# Side-chain changes in a minibinder against a bacterial anti-sigma factor antagonist

The starting design is a 78-residue helical minibinder that rests its first and third helices against a bacterial anti-sigma factor antagonist.

Target: MRIESENRSKAVLVHVIGRMDAVTAPEFDQVCTKLIADGAKNLVVDLGQMEYISSAGLRSILAAGKAVKSRGGDLLLCNMKGMVKEIFEISGFLSIFPLYPTADEALSHV

Starting design: SYRKFIKMLREILELAIRGEDEEEVRRRLKDLYKEMYGNDEDEEEVDALFEVVMTVARIMRRRRRRRRRGGGEEEEEQ

This is the structural model for those sequences.
Amino acid sequence: MRIESENRSKAVLVHVIGRMDAVTAPEFDQVCTKLIADGAKNLVVDLGQMEYISSAGLRSILAAGKAVKSRGGDLLLCNMKGMVKEIFEISGFLSIFPLYPTADEALSHV
Amino acid sequence: SYRKFIKMLREILELAIRGEDEEEVRRRLKDLYKEMYGNDEDEEEVDALFEVVMTVARIMRRRRRRRRRGGGEEEEEQ
Repeated sequence: MRIESENRSKAVLVHVIGRMDAVTAPEFDQVCTKLIADGAKNLVVDLGQMEYISSAGLRSILAAGKAVKSRGGDLLLCNMKGMVKEIFEISGFLSIFPLYPTADEALSHV
Repeated sequence: SYRKFIKMLREILELAIRGEDEEEVRRRLKDLYKEMYGNDEDEEEVDALFEVVMTVARIMRRRRRRRRRGGGEEEEEQ
């Protein structure tokens, strides 16, 4: 799994690439914790290159959303497709976190 | 199969939203893992999914209360 982040004016854009499971989810947790500690208020998580997500991965996304919300910000999702999108739909995540077709659209709503 | 996982998870989430007993939700999640992976001893993955399902269910139930007639907003759980 690879994580790439970039600062934007009102959010940090976080790209999660590959497989997010019990082995790799802690890396996502650490990245989000550091970004929030460094002052990120909103996170836009790009899942367009995510190939797989396990239960541990879902828990990590939820925890990041909770952490951002506790600071008055939001976690937004973008670029999700295929079976990953289906998992987020049935788990109820899309009722909790807004999903946009592109990163630019998600960023326009922060 | 992946389709079976999706169907079972949707059913379990619906039960949690309706307020089904937490022990029953956890039991069904263990059954889901046994069906999909051939064992139900991956306690960490079951615990992770249980935490997700219960948190999502709580949020969805809270939103249901907030939308009802624009009613009182007594609790903020997120």

Binder helix 1 lies along target E86, I90 and S91. Helix 3 covers target L58, L62, F93 and I96, with polar contacts to target S55, R59 and S95. All structures are computed, and each reported effect rests on a model's assessment of the interface rather than on measurement. Each step mutates the parent, the best design so far.

## 1. R10→A, E44→K, A48→L

Binder R10 and E44 graze target I90 and R59, respectively, while A48 sits against target S55 and R59. The set is predicted to destabilize the complex. A10 meets target I90, L48 meets target A56 and R59, and K44 has no steady partner. Extra bulk and positive charge near that arginine may be unfavorable.

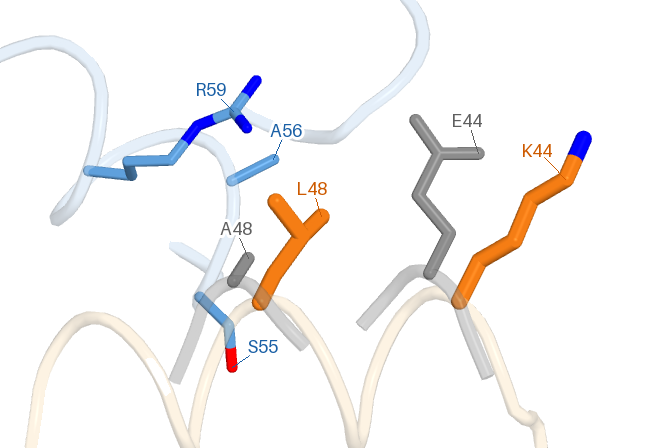
A48→L and E44→K near target S55, A56 and R59, with old side chains gray, new ones orange and target residues blue. These views use one predicted model apiece and draw its polar contacts as dashes; a bond that most other predictions lack is treated as absent in the text.

## 2. L13→I, A48→M, E51→Q

Binder L13 touches target S91, A48 lies by target S55 and R59, and E51 forms a salt bridge with that arginine. Strong destabilization is predicted. No reliable binding pose emerges, so the cause is uncertain, although position 48 has again been enlarged.

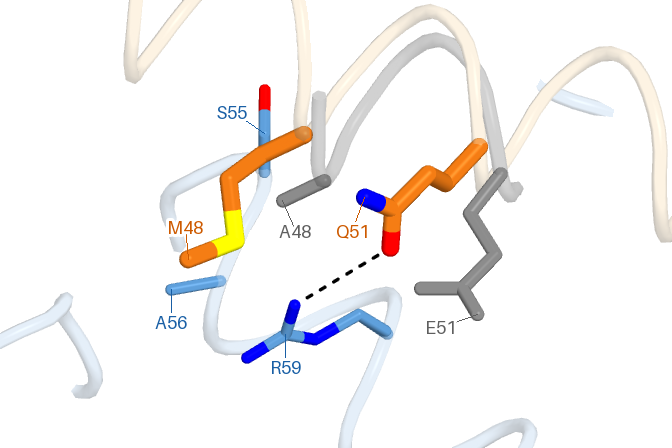
A48→M and E51→Q beside target S55, A56 and R59.

## 3. Y33→D, E45→L, L49→R

All three original residues meet target S55: Y33 and E45 through hydrogen bonds, L49 through packing. Replacing them is predicted to destabilize the complex. The placement is uncertain, but leucine cannot reproduce the glutamate's hydrogen bonds, which may contribute.

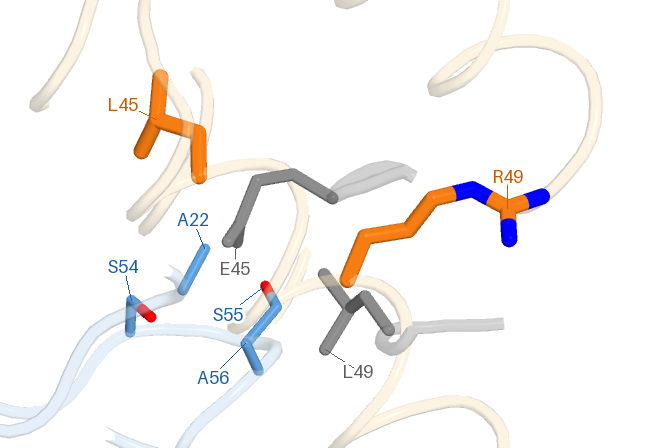
E45→L and L49→R, laid onto the parent's pose, near target S54, S55 and A56.

## 4. L9→E, R10→Y, L13→M

In helix 1, L9 rests on target I90, R10 brushes it, and L13 contacts target S91. The complex is predicted to lose stability. The binder shifts, Y10 finds no steady partner, and M13 makes only glancing contacts. E9 lies near target E89, suggesting charge repulsion.

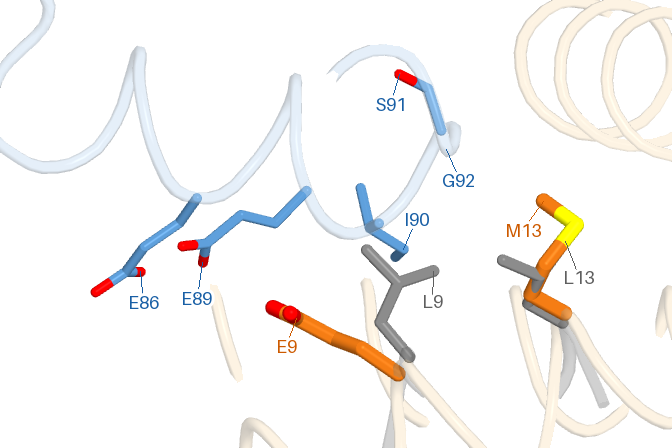
L9→E and L13→M near target E89, I90 and S91, with the parent laid onto the new pose.

## 5. E24→D, R58→K, R63→Q

Binder E24 and R58 have no steady target contact, while R63 hydrogen-bonds to the backbone of target S95. These mutations are predicted to stabilize the complex greatly, and the variant becomes the parent. Q63 keeps the bond, and D24 and K58 stay off the interface. Elsewhere, binder Y2 gains target Y52, and F5 and I6 gain target I87. Better seating of helix 1 may explain the gain, but the contacts do not show how these distant changes produce it.

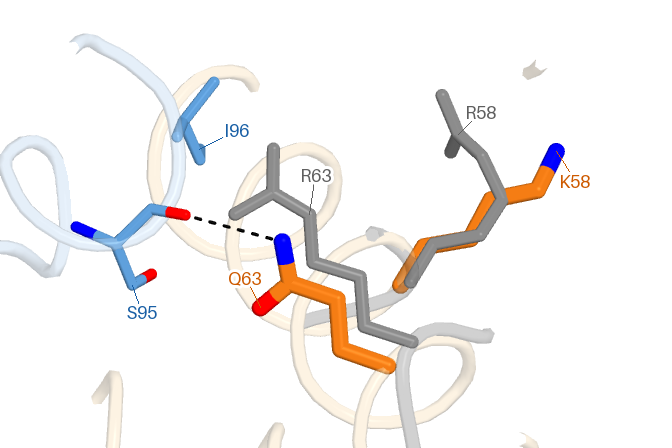
R63→Q and R58→K, with target S95 and I96.

## 6. A48→W, T55→F, Q63→S

Binder A48 faces target S55 and R59, T55 touches target L62, and Q63 bonds to the target S95 backbone. The prediction is a sharply destabilized complex. No dependable pose is found, plausibly because two aromatic rings crowd sites that held small side chains.

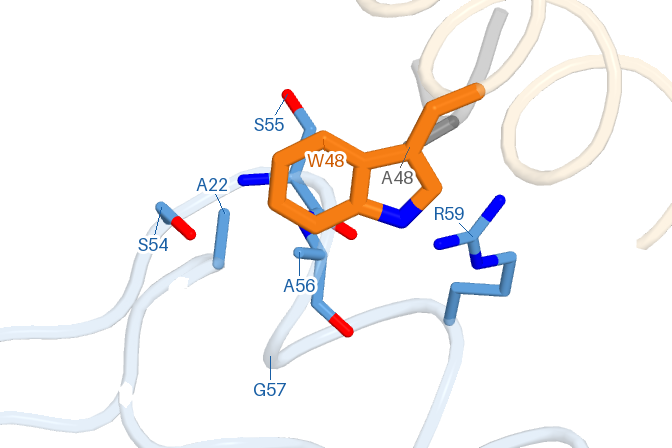
A48→W, laid onto the parent's pose, near target S55, A56 and R59.

## 7. R10→M, L13→N, V52→E

Binder R10 contacts target I90, L13 contacts target S91, and V52 nestles among target L58, R59, L62 and F93. Predicted stability falls steeply. M10 and N13 keep their partners, but E52 puts a carboxylate against target L58, L62 and F93. Burying that charge is the likeliest cost.

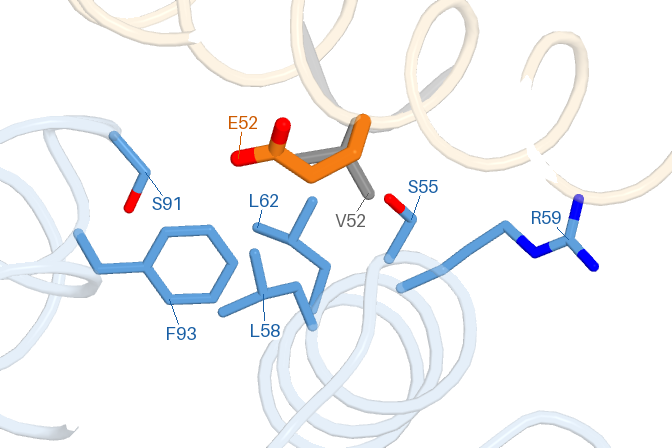
V52→E among target L58, R59, L62 and F93.

## 8. L9→K, I59→L, Q63→I

Binder L9 lies on target I90 and S91, I59 on target I96, and Q63 bonds to the target S95 backbone. Together the mutations are predicted to destabilize the complex. L59 keeps its partner, and K9 forms salt bridges with target E86 and E89. However, the pose shifts, I63 loses the hydrogen bond and binder Y2 loses its packing. The new ion pairs apparently do not compensate.

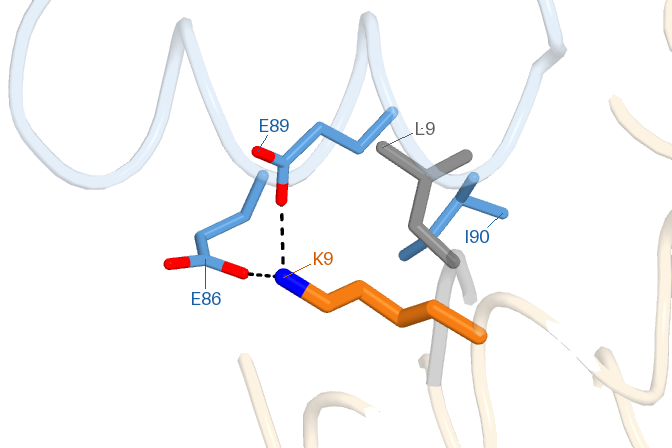
L9→K near target E86, E89 and I90, with the parent laid onto the new pose.

## 9. Y2→R, L9→P, L13→E

Binder Y2 covers target Y52, M83 and I87, while L9 and L13 together cover target I90 and S91. A large destabilization is predicted. The binder moves, leaving R2 and E13 without steady partners and P9 with only faint contacts. Proline probably distorts helix 1, compounding the loss of hydrophobic surface.

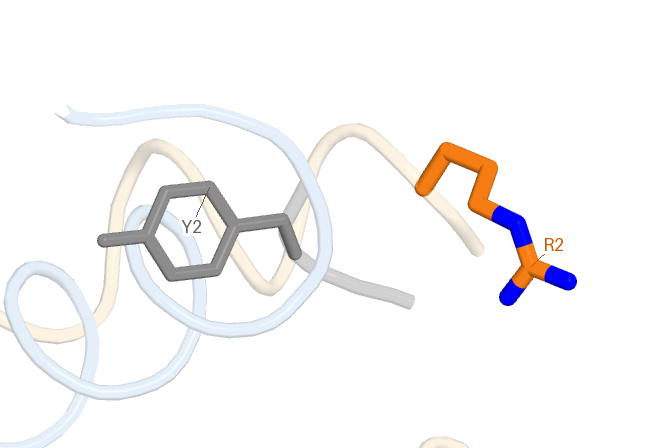
Y2→R, with the parent laid onto the new pose and no target residue close enough to draw.

## 10. Y2→Q, M60→L, E76→D

Binder Y2, in the N-terminal loop, rests on target Y52, M83 and I87. M60 skims target G92 and S95, and E76 has no steady partner. The combination is predicted to stabilize the complex and is carried forward as the parent. Q2 retains the packing and adds a hydrogen bond to the target I53 backbone, while binder F5 gains target L58. Since L60 and D76 change little, the glutamine is the probable contributor, though it is not tested alone.

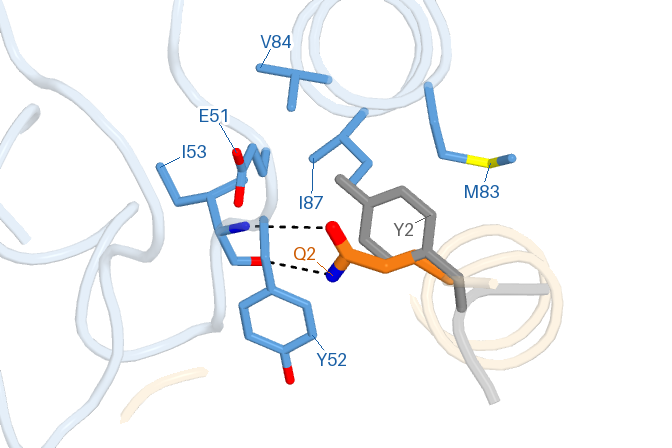
Y2→Q near target Y52, I53, M83 and I87.

## 11. I6→L, R18→S, D76→E

Binder I6 spans target M83, E86, I87 and I90, whereas R18 and D76 lack steady contacts. Predicted stability is essentially unchanged, so the parent stays. L6 keeps all of those partners except target M83, suggesting that either aliphatic shape fits.

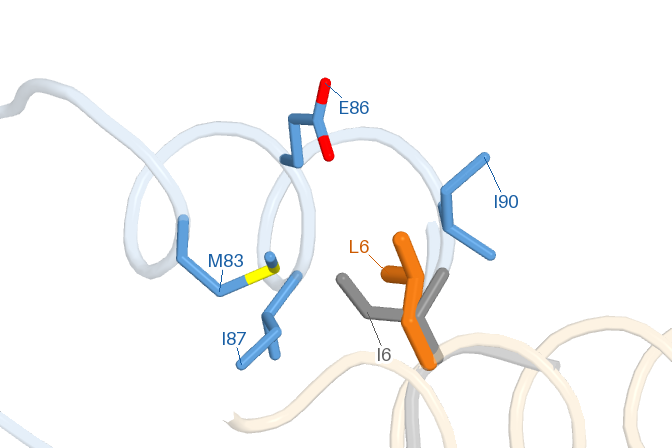
I6→L against target M83, E86, I87 and I90.

## 12. F5→E, L49→Q, T55→V

The ring of binder F5 contacts target S54, S55, L58 and I87. L49 touches target S55, and T55 touches target L62. The set is predicted to destabilize the complex severely. Q49 and V55 keep their partners, but E5 has none, and binder E45 loses its bond to the target S55 backbone. Losing the ring from a largely hydrophobic site probably dominates.

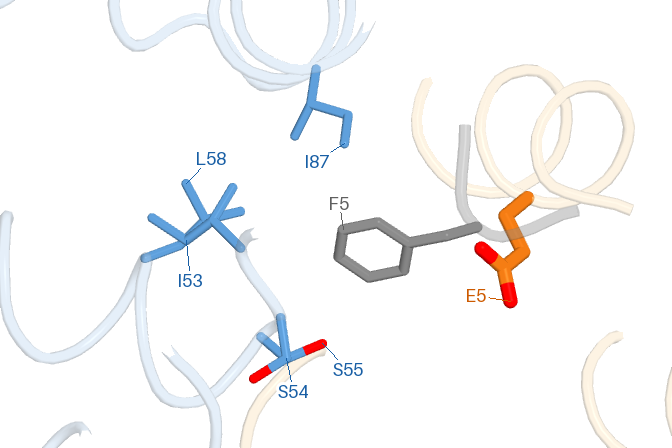
F5→E near target S54, S55, L58 and I87.

## 13. R3→L, L49→A, D76→E

Binder R3 lies against target M83 and L49 against target S55, while D76 is off the interface. No appreciable change is predicted, and the parent is retained. L3 keeps its partner and A49 makes only slight contact. Binder E45 loses one bond to target S55, perhaps offset as binder Y33 bonds to that serine and E44 pairs with target R59.

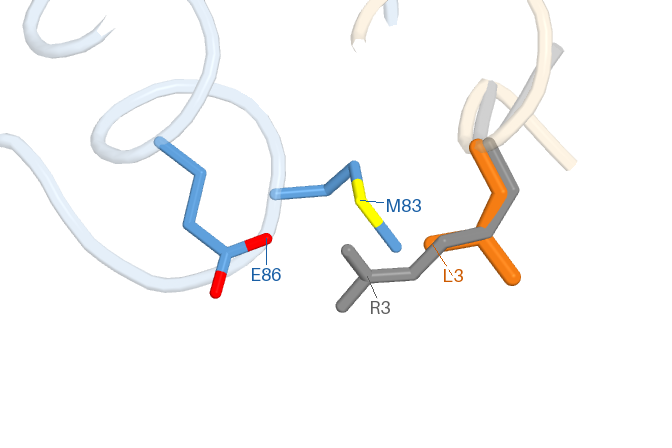
R3→L beside target M83 and E86.

## 14. R3→G, E75→Q, E77→S

Of these binder residues, only R3 has a steady partner, target M83. The complex is predicted to be about as stable as before, leaving the parent in place. None of the replacements holds a contact, so the side chain at position 3 appears dispensable.

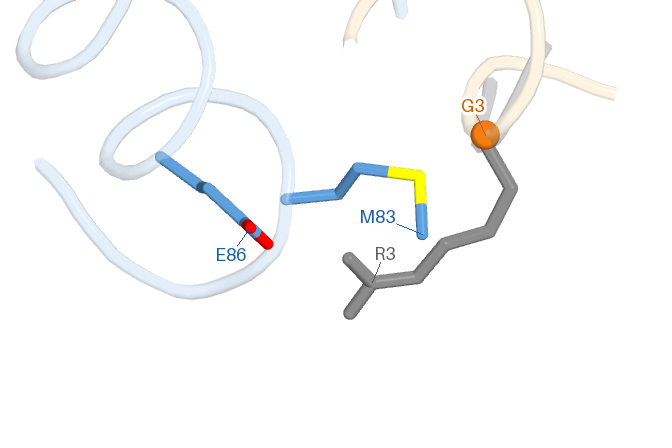
R3→G beside target M83 and E86.

## 15. E51→A, T55→V, L60→F

Binder E51 pairs with target R59, T55 touches target L62, and L60 grazes target G92 and S95. The predicted effect is neutral, and the parent stands. The salt bridge and the bond from binder Q63 disappear, while V55 keeps its partner and F60 packs more fully on target G92 and S95. Either those polar contacts matter little or the ring compensates.

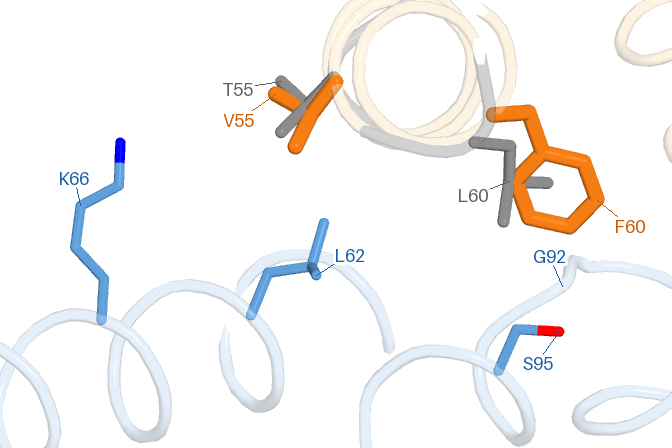
L60→F and T55→V near target L62, G92 and S95.

## 16. R3→I, R10→K, Q63→S

Binder R3 meets target M83, R10 meets target I90, and Q63 bonds to the target S95 backbone. Predicted stability barely moves, and nothing is carried forward. K10 preserves the packing, I3 only brushes its partner, and S63 loses the bond. Tolerance of serine here points to the aromatic residues as the likelier problem in step 6.

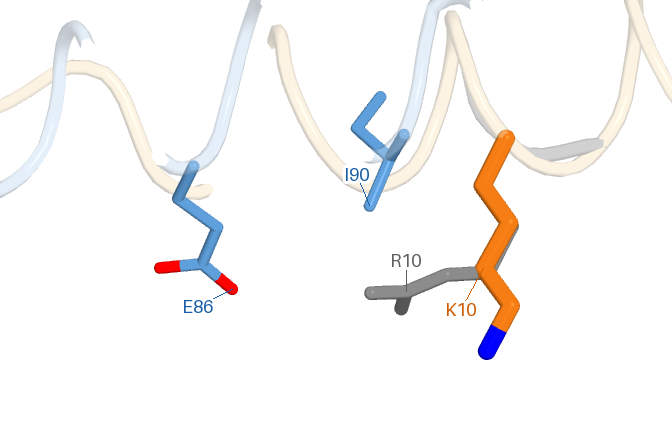
R10→K near target E86 and I90.

## 17. Q2→L, E45→N, E51→K

Binder Q2 hydrogen-bonds to the target I53 backbone, E45 bonds to target S55, and E51 pairs with target R59. Heavy destabilization is predicted, with no trustworthy pose. Leucine cannot form the side-chain bond, asparagine has a shorter reach, and lysine may repel the arginine. Their shares cannot be separated.

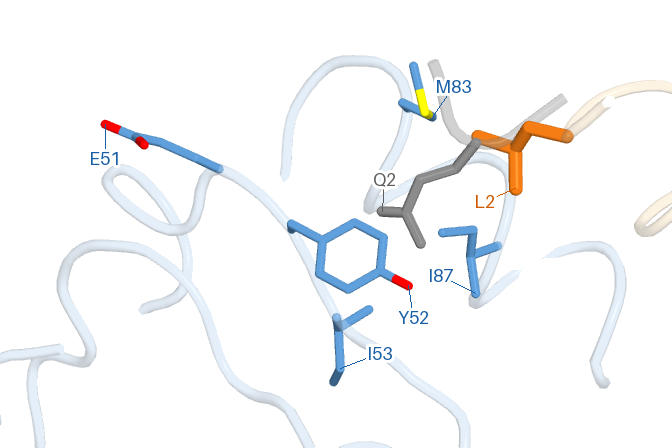
Q2→L near target Y52, I53, M83 and I87.

## 18. S1→F, R3→K, I6→M

Binder S1 skims target M83, R3 rests on it, and I6 spans target M83, E86, I87 and I90. The variant is predicted to be much less stable in complex. M6 keeps all its partners, while F1 and K3 have none. Binder Q2 loses its bond to target I53 and its packing on target Y52 and I87. Because position 3 tolerates varied residues, F1 or M6 more likely dislodges the N-terminus.

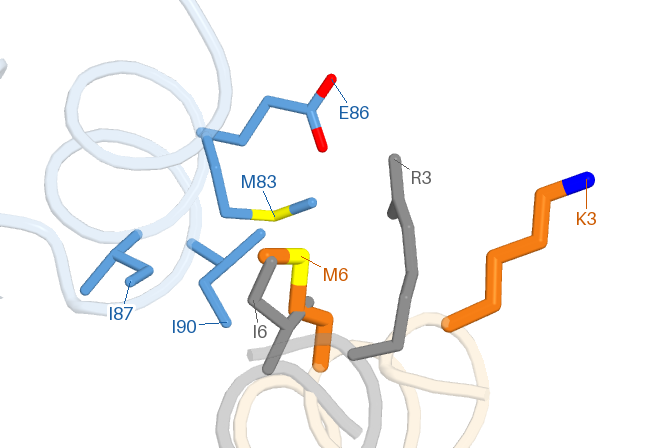
I6→M and R3→K near target M83, E86, I87 and I90.

## 19. S1→F, F5→A, E51→K

Binder S1 lightly touches target M83, F5 sits on target S54, S55, L58 and I87, and E51 pairs with target R59. These changes are predicted to destabilize the complex strongly. F1 takes over much of the vacated site, but A5 and K51 have no steady contacts, and binder Q2 again loses its backbone bond. The relocated ring seems to fill the site at the expense of that anchor, and the charge reversal may add to the loss.

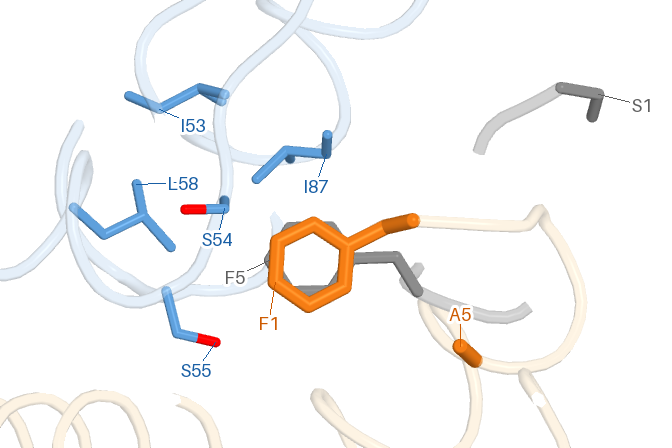
S1→F and F5→A near target S54, L58 and I87, with the parent laid onto the new pose.

## The final design and the target's preferences

The best design is the step 10 variant, carrying Y2→Q, E24→D, R58→K, M60→L, R63→Q and E76→D. Its interface is modelled with confidence, and its complex is predicted to be far more stable than the starting one.

Final design: SQRKFIKMLREILELAIRGEDEEDVRRRLKDLYKEMYGNDEDEEEVDALFEVVMTVAKILRRQRRRRRRGGGEEEDEQ

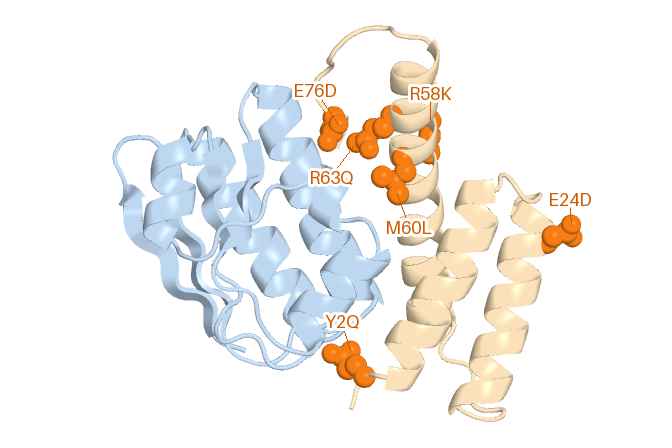
The final complex, with the target pale blue, the binder pale orange and side chains that differ from the start as orange spheres.

The predictions favor a hydrophobic core, though each preference is inferred from grouped mutations. On binder helix 1, this means an aromatic ring at 5 against target L58 and I87, isoleucine or leucine at 6, and leucines at 9 and 13 over target I90 and S91. On helix 3, V52, V56 and I59 cover the patch around target L58, F93 and I96, with a small residue at 48 and threonine or valine at 55.

At the rim, the predictions favor glutamine at binder position 2, reaching the target I53 backbone, and hydrogen-bonding partners such as binder E45 for target S55. Binder position 3 and the tested tail positions are permissive, and the polar contacts from 51 and 63 can be lost in some combinations. The changes to avoid are charge at binder positions 5, 9 or 52, proline in helix 1, bulk at 1 or 48, and lysine facing target R59.